# A nanobody against a FAS1-like dehydratase domain

The surface this nanobody covers combines strands rich in aliphatic side chains, a helical patch bearing a tryptophan, and a loop that offers both charged groups and accessible backbone. It belongs to a FAS1-like dehydratase domain-containing protein from Bacillales.

Target sequence: MNSVRHRILMTAEWISDYAQSIEAPVQTTNGNLIAPSTMPIIFWQAFDIPWLSKGEPLLHGSQRFSYQAPITAGMTLDCELALTSKVQKDGRQGKLTFYTHTLVCKCEDELIVTAETVLIRVGDDHDEKMHNG

Starting nanobody: EVQLVESGGGLVQPGRSLTLSCAASGFTLSILGVGWYRQAPGKQRELVAAIAGGNPLYADSVKGRFTISRDNAKNSIYLQMNSLRPEDTALYYCAAFNLKTFKLYWGQGTQVTVSS

In silico complex, binder last:
Amino acid sequence: MNSVRHRILMTAEWISDYAQSIEAPVQTTNGNLIAPSTMPIIFWQAFDIPWLSKGEPLLHGSQRFSYQAPITAGMTLDCELALTSKVQKDGRQGKLTFYTHTLVCKCEDELIVTAETVLIRVGDDHDEKMHNG
Amino acid sequence: EVQLVESGGGLVQPGRSLTLSCAASGFTLSILGVGWYRQAPGKQRELVAAIAGGNPLYADSVKGRFTISRDNAKNSIYLQMNSLRPEDTALYYCAAFNLKTFKLYWGQGTQVTVSS
């Protein structure tokens, strides 16, 4: 299984900057800023992802988030990003490769959010093949 | 400043056509995966049409009715929507995905409503 791990500190500044960049209102709980629900996609910036080629564009297929608790400023998240599925389809539009990634973020061993991201490559696949288990 | 600005949404009758436009500023669309997404109330946002490396990709529900195109000189993408149906009613977003930074950029959305 292709996976990488990284510890991410959720600062109020980063939450505010992200919220502003997507024109989302800044919300709070118990006086702490709450990250917008889509913010985990940019956690990918913290990872070196050796199984994805960066030479050609990828399409964003879908995004799904499952929260157990909000992400708030001051949290340190232990995050794991894994390639959980690679499916190739042939069709009239040429070869399509669907990569499903799962990001799991925990705070003090408690699950905070699971994010599922589908990315799509059109044409020949130059990415690293999935490893067994 | 990076921006995506959609335009062209509106109210149309079933069977009619509409063209959406998305202009980018602050970055070059031709090097990114770009596309159109839609979200109906109570539904998840779904891919409608996208283009990377010059090859378009369409959702099955719109194939044959919608056409995506890109004008690199205007740093813009377009969605030609023909034979519109009430189930095409949604807020339509332009988006770009940067694989180098993993940033996903969204426009503000433009409403398309198909009803008699």
């Amino acid at each position: 299984m292709n996976s990488v791990r990284h510890r991410i500190l959720m600062t109020a500044e980063w939450i505010s900057d992200y919220a502003q960049s997507i024109e989302a209102p800044v919300q709070t709980t118990n006086g702490n800023l709450i990250a917008p629900s889509t913010m985990p996609i940019i956690f990918w910036q913290a990872f070196d992802i050796p199984w994805l080629s960066k030479g050609e564009p990828l399409l964003h297929g879908s995004q799904r988030f499952s929260y157990q608790a909000p992400i708030t400023a001051g949290m340190t998240l232990d995050c794991e990003l894994a390639l959980t599925s690679k499916v190739q389809k042939d069709g009239r539009q040429g070869k399509l490769t669907f990569y499903t990634h799962t990001l799991v973020c925990k705070c003090e061993d408690e699950l905070i959010v699971t994010a599922e991201t589908v990315l799509i490559r059109v044409g020949d696949d130059h990415d690293e093949k999935m490893h067994n288990g | 400043e990076v921006q995506l600005v959609e335009s062209g949404g509106g109210l149309v009758q079933p069977g009619r056509s509409l063209t959406l436009s998305c202009a980018a500023s602050g970055f070059t669309l031709s090097i990114l995966g770009v596309g159109w997404y839609r979200q109906a109330p109570g539904k998840q946002r779904e891919l409608v049409a996208a283009i990377a490396g010059g090859n378009p990709l369409y959702a099955d529900s719109v194939k044959g009715r919608f056409t995506i195109s890109r004008d690199n000189a205007k740093n813009s993408i377009y969605l030609q929507m023909n034979s519109l149906r009430p189930e095409d009613t949604a807020l339509y977003y332009c988006a770009a995905f940067n694989l180098k930074t993993f940033k996903l950029y969204w426009g503000q959305g433009t409403q398309v409503t198909v009803s008699s």

Everything said here about contacts and binding comes from computed structures, with nothing measured at the bench. Residues are numbered sequentially along each chain, without an antibody numbering scheme.

In the starting complex, the binder's CDR2 lies across target L59, L96, I120 and V122. Binder residues Y37, F97 and L104 gather around target H60, while the middle of CDR3 reaches target W44, Q45, K54 and L58. Each candidate is made from, and compared with, the best design so far, which we call the reference.

## 1. L32Y

Per the model, L32Y probably impairs recognition of the target. In CDR1, L32 only grazes target P57, and with tyrosine there the binder can no longer be placed reliably. So slight a contact does not explain the loss, although the larger ring may be hard to accommodate. The starting design remains the reference.

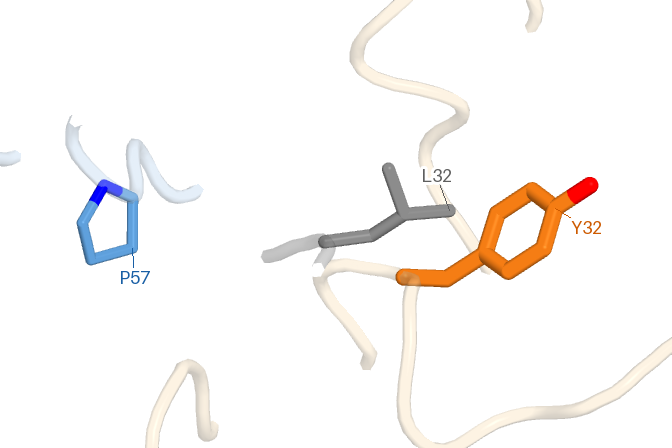
L32Y beside target P57, with the old side chain in gray, the new one in orange and the target in blue. Only one of the repeated predictions is pictured each time, with dashes for its possible hydrogen bonds; only those that persist from model to model count as bonds in the text.

## 2. A52I

The binder with A52I is expected to bind less avidly than the reference. The methyl group of A52, in CDR2, rests against target L59, whereas the isoleucine variant has no dependable binding mode. A larger hydrophobe can bury more surface, but a β-branched one probably needs more room than this spot offers. Alanine stays.

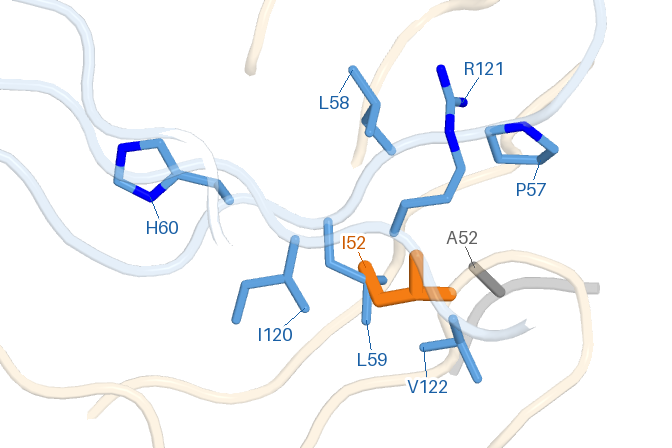
A52I, laid onto the earlier design's pose, with target P57 to H60 and I120 to V122.

## 3. F97L

Once F97L is introduced, the predicted interaction weakens. F97, in CDR3, lies against target H60 and L119, and with leucine the docking becomes uncertain. Leucine is also hydrophobic, which suggests that the size or flat face of the ring matters on these strands. Phenylalanine is retained.

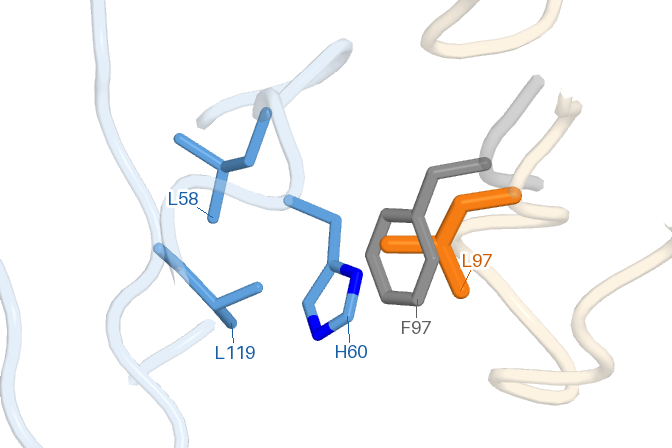
F97L with target L58, H60 and L119.

## 4. T101P

For T101P, the computed binding outlook is likely positive. T101, in CDR3, uses its backbone to hydrogen-bond with target Q45, while the proline makes no consistent contact of its own. The pose shifts, however: the backbone of binder F102 now bonds to Q45, and binder L99 reaches target L52.

Proline restricts the backbone, so it may help indirectly by favoring a loop shape that presents its neighbors better. This candidate becomes the reference.

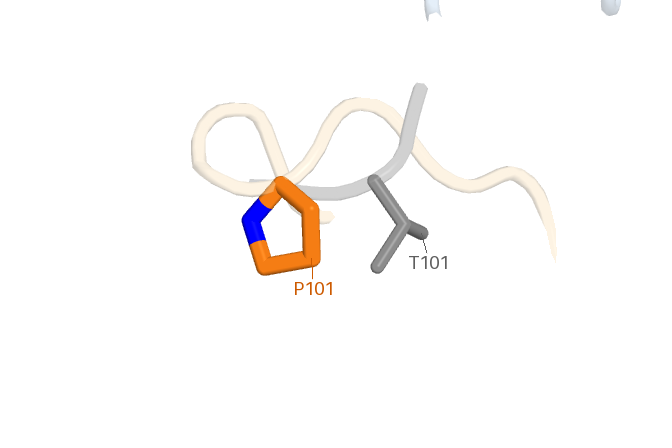
T101P, with no target residue near enough to be drawn.

## 5. A50Y

A50Y is predicted to impair binding severely. Like A52, this CDR2 alanine sits against target L59, and replacing it with tyrosine leaves no convincing complex. The likely reason is crowding, since a phenol ring in the space of a methyl group would hold the binder off the strand. A50 is kept.

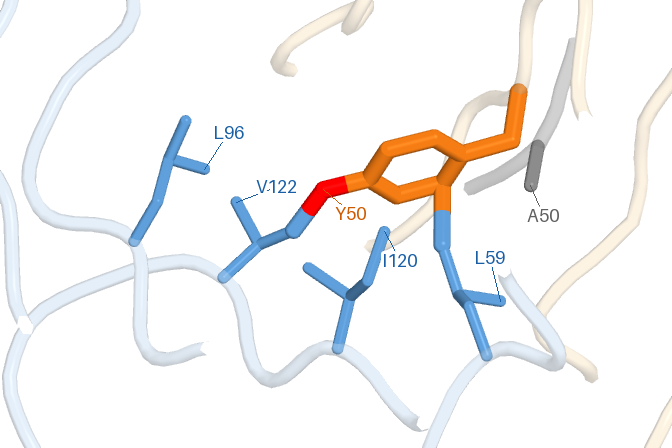
A50Y with target L59, L96, I120 and V122.

## 6. G33S

According to the model, G33S probably enhances recognition of the target. The CDR1 glycine merely brushes target P57, L58 and L59. Serine hydrogen-bonds to the backbone of L58 and settles against L59, so a small hydroxyl seems well suited to reaching the main chain among these nonpolar side chains.

Elsewhere, binder L99 meets target W44 and binder K100 bonds to the backbone of target I49, while binder N55 lets go of target V122. G33S joins T101P in the reference.

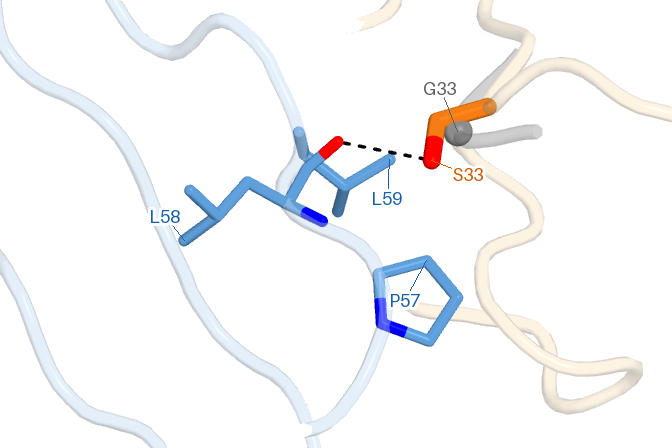
G33S with target P57, L58 and L59.

## 7. K100L

With K100L, the binder is expected to hold the target far less avidly than the reference does. K100, in CDR3, donates a hydrogen bond to the backbone of target I49. A leucine side chain cannot do that, and the variant finds no well-defined position on the target. This loop appears to need a polar partner, and lysine stays.

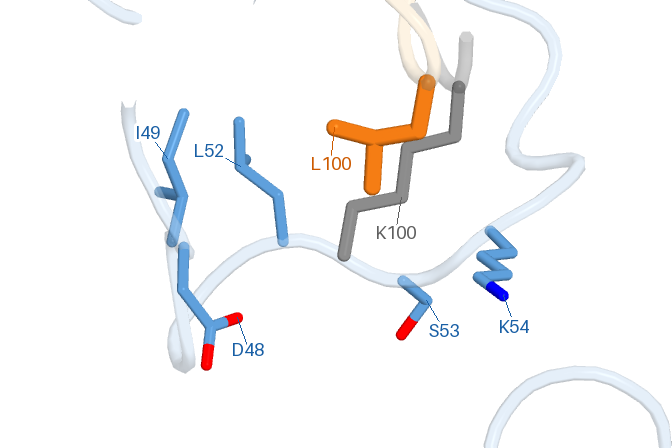
K100L with target D48, I49, L52, S53 and K54.

## 8. F97E

Introducing F97E weakens the modelled interaction sharply. In the current reference, this CDR3 ring is nestled among target L58, L59, H60 and L119, but glutamate yields no trustworthy arrangement. It removes the aromatic surface and would put a carboxylate in a largely nonpolar patch, probably at a high cost in desolvation. The mutation is dropped.

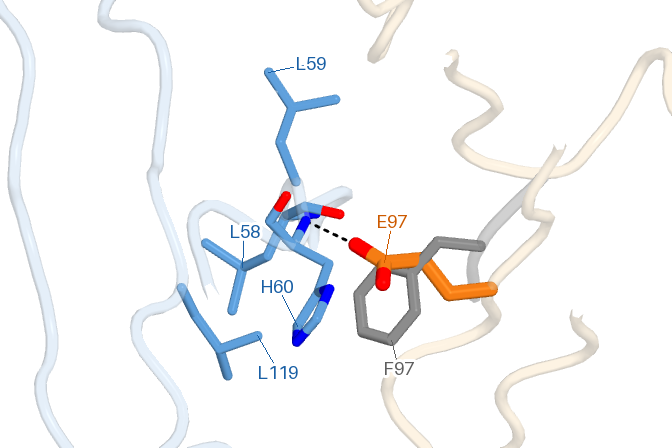
F97E with target L58, L59, H60 and L119.

## 9. L57N

The predicted outlook for L57N is strongly negative. Binder L57, in CDR2, touches a hydrophobic cluster made of target L96, I120 and V122. With asparagine, the model cannot settle on a complex. The two side chains are similar in size, so polarity is the likely problem: aliphatic side chains offer an amide no hydrogen bonds. Leucine remains.

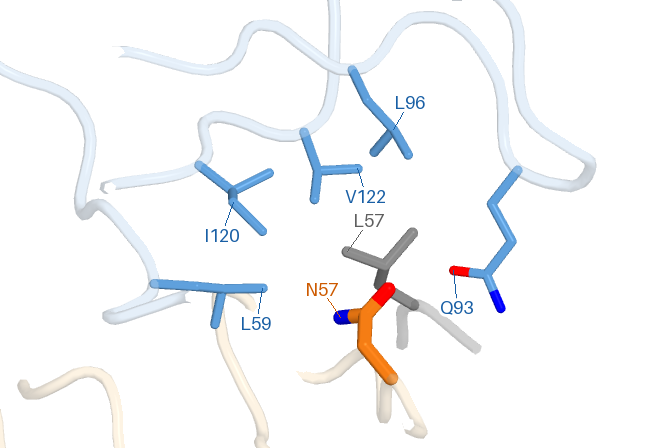
L57N with target L59, Q93, L96, I120 and V122.

## 10. S33L

S33L probably impairs binding, and by a wide margin in the calculation. The CDR1 serine bonds to the backbone of target L58 and touches L59, whereas the leucine variant cannot be docked with any certainty. Leucine both removes the hydroxyl and adds bulk. Because glycine supports a defined complex without a hydroxyl, bulk is probably an important part of the penalty. S33 is kept.

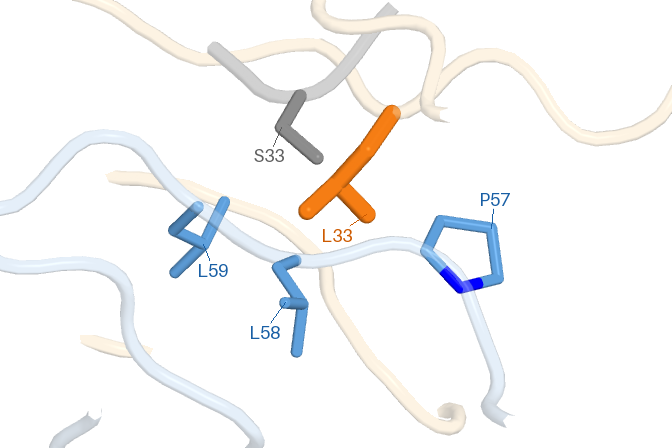
S33L with target P57, L58 and L59.

## 11. F102I

Per the model, F102I greatly impairs recognition of the target. F102 links CDR3 to the helical patch, with its ring against target I41 and W44 and its backbone bonded to Q45. No reliable placement emerges for the variant. Isoleucine could in principle make the same backbone bond, so the loss more plausibly reflects the reach and shape of the ring. The reference is unchanged.

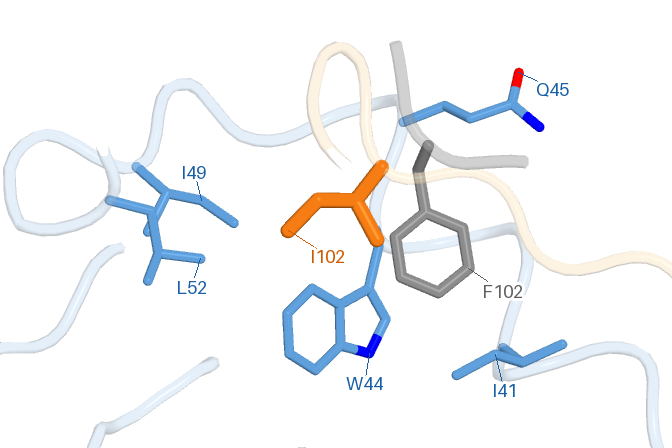
F102I with target I41, W44, Q45, I49 and L52.

## 12. L99A

The binder with L99A is predicted to bind far more avidly than the reference. L99, in CDR3, presses against target W44, L52 and L58, while alanine only skims L52, L58 and L119. The gains lie elsewhere: binder K100 now lies along target L52 and S53, and binder N55 recovers target V122.

One reading is that leucine, for all its contacts, acts as a spacer, and that trimming it lets the rest of the interface seat better. L99A is carried forward with G33S+T101P.

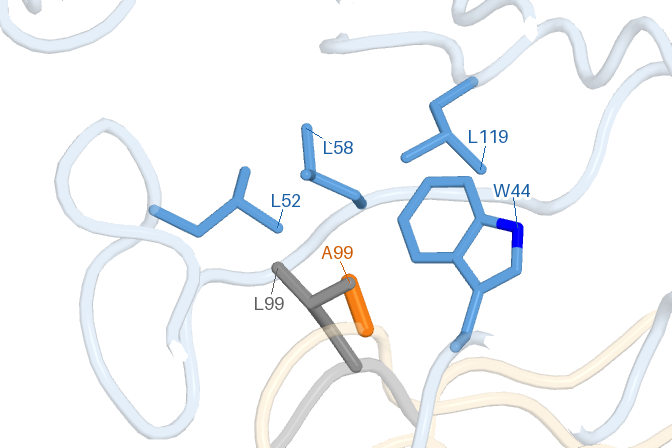
L99A with target W44, L52, L58 and L119.

## 13. N55R

Once N55R is introduced, the computed interaction persists essentially unaltered. N55, in CDR2, touches target V122. Arginine keeps that contact and adds a hydrogen bond to the V122 backbone, and binder L57 picks up target Q93. The cost of ordering a long, flexible side chain may offset these additions. The reference keeps asparagine.

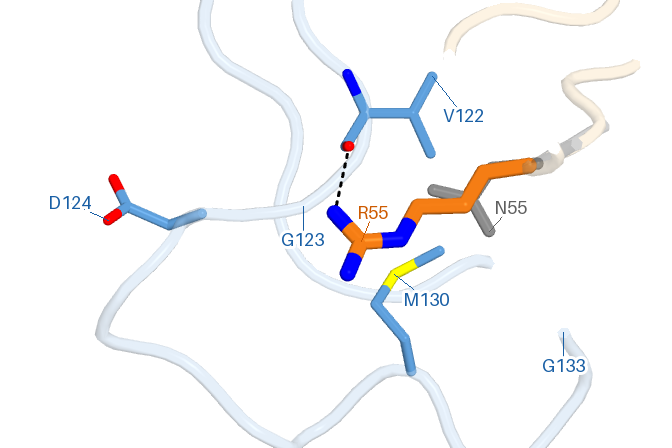
N55R with target V122, G123, D124, M130 and G133.

## 14. S33Y

S33Y is expected to impair binding badly. It replaces the CDR1 serine that bonds to the backbone of target L58, and the binder's position becomes unresolved. Tyrosine has a hydroxyl too, but carries it at the far end of a large ring. Together with S33L, this suggests that only a small residue fits, and serine stays.

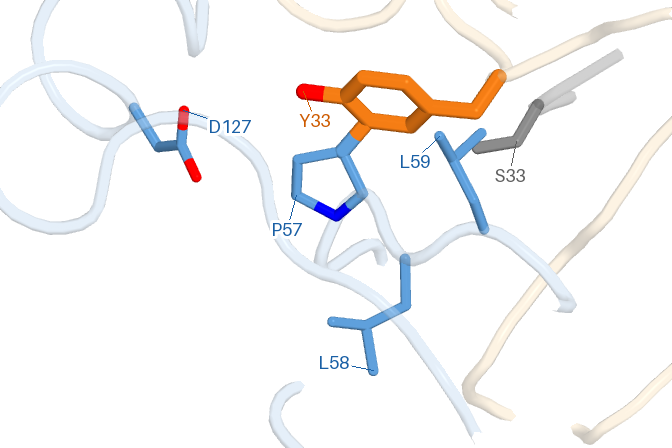
S33Y with target P57, L58, L59 and D127.

## 15. K100Y

In the model, K100Y probably leaves recognition of the target intact. By now this CDR3 lysine forms a salt bridge with target D48, bonds to the backbones of I49 and L52, and runs along L52, S53 and K54. Its own backbone pairs with that of target G55.

Tyrosine gives up the salt bridge, the L52 hydrogen bond and the S53 contact, and binder N55 loses target V122. It keeps the bonds to I49 and G55, though, and lays its ring against I49, L52 and K54. Set beside K100L, admittedly made in an earlier reference, this suggests that a long hydrogen-bond donor matters more than charge. Lysine is retained.

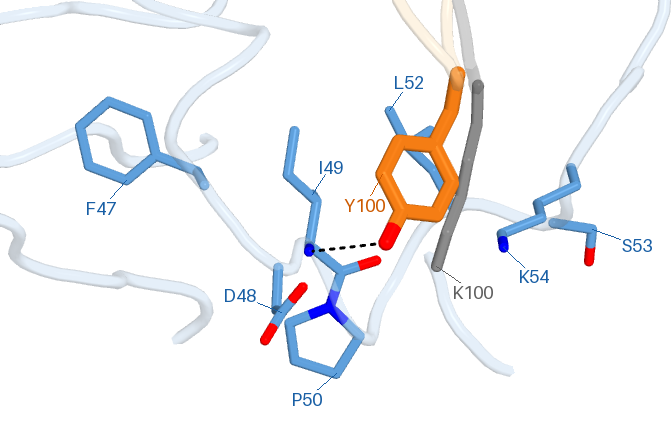
K100Y with target F47 to P50 and L52 to K54.

## 16. L104T

For L104T, the modelled binding outlook is strongly negative. L104, in CDR3, leans on target H60, which the shorter, more polar threonine hardly reaches. Binder L57 also loses target L59, and binder K100 loses both its salt bridge to target D48 and its backbone pairing with G55, although binder A52 gains target V122. Such scattered changes suggest that the leucine helps set the angle of the whole binder. L104 stays.

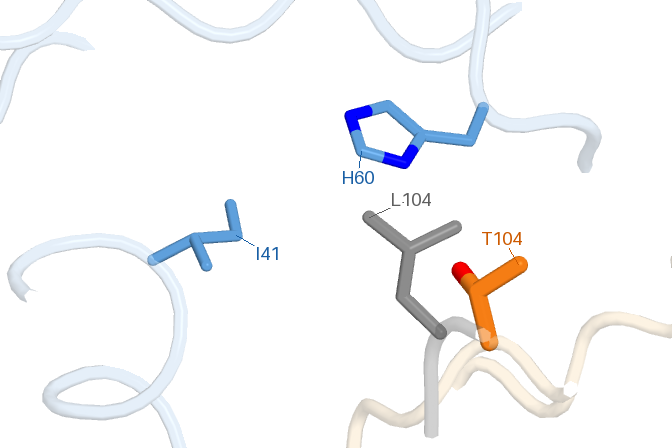
L104T with target I41 and H60.

## The best design and what the target favors

The best design of the series carries G33S+L99A+T101P. It is predicted to bind far better than the start, and its interface is modelled with confidence.

Final sequence: EVQLVESGGGLVQPGRSLTLSCAASGFTLSILSVGWYRQAPGKQRELVAAIAGGNPLYADSVKGRFTISRDNAKNSIYLQMNSLRPEDTALYYCAAFNAKPFKLYWGQGTQVTVSS

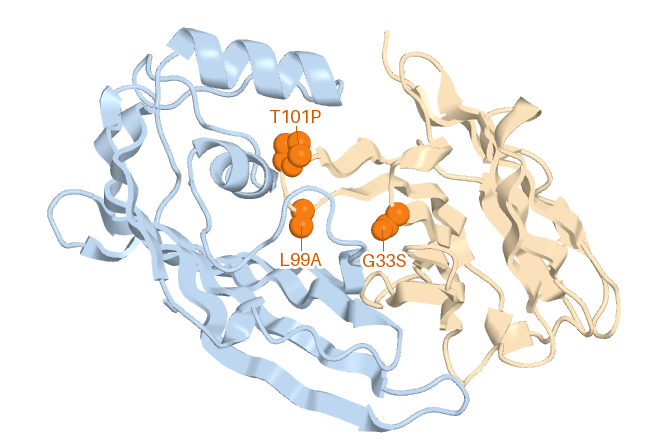
The whole final complex, with the target in pale blue, the binder in pale orange and the side chains of G33S+L99A+T101P as orange spheres.

On the target's strands, the predictions favor close hydrophobic contact. Target H60 is surrounded by binder Y37, F97, L104 and W106, with Y37 also bonding to its backbone. Of the residues tried, phenylalanine is preferred at 97 and leucine at 104. Binder position 57 likewise favors a hydrophobe, facing target L59, L96, I120 and V122. Where the binder crosses target P57 to L59, small residues do best: alanine at 50 and 52, and serine at 33 to bond with the main chain.

On the helix and adjoining loop, the predictions favor a CDR3 with alanine at 99, proline at 101 and an aromatic ring at 102 against target I41 and W44. Position 100 suits a long donor, lysine or tyrosine, that reaches the backbone of target I49. In CDR2, position 55 accepts either asparagine or arginine.

The changes to avoid, on these predictions, are added bulk at binder positions 32, 33, 50, 52 and 99, polar replacements at 57, 97 and 104, aliphatic substitutes for the rings at 97 and 102, and a purely nonpolar side chain at 100.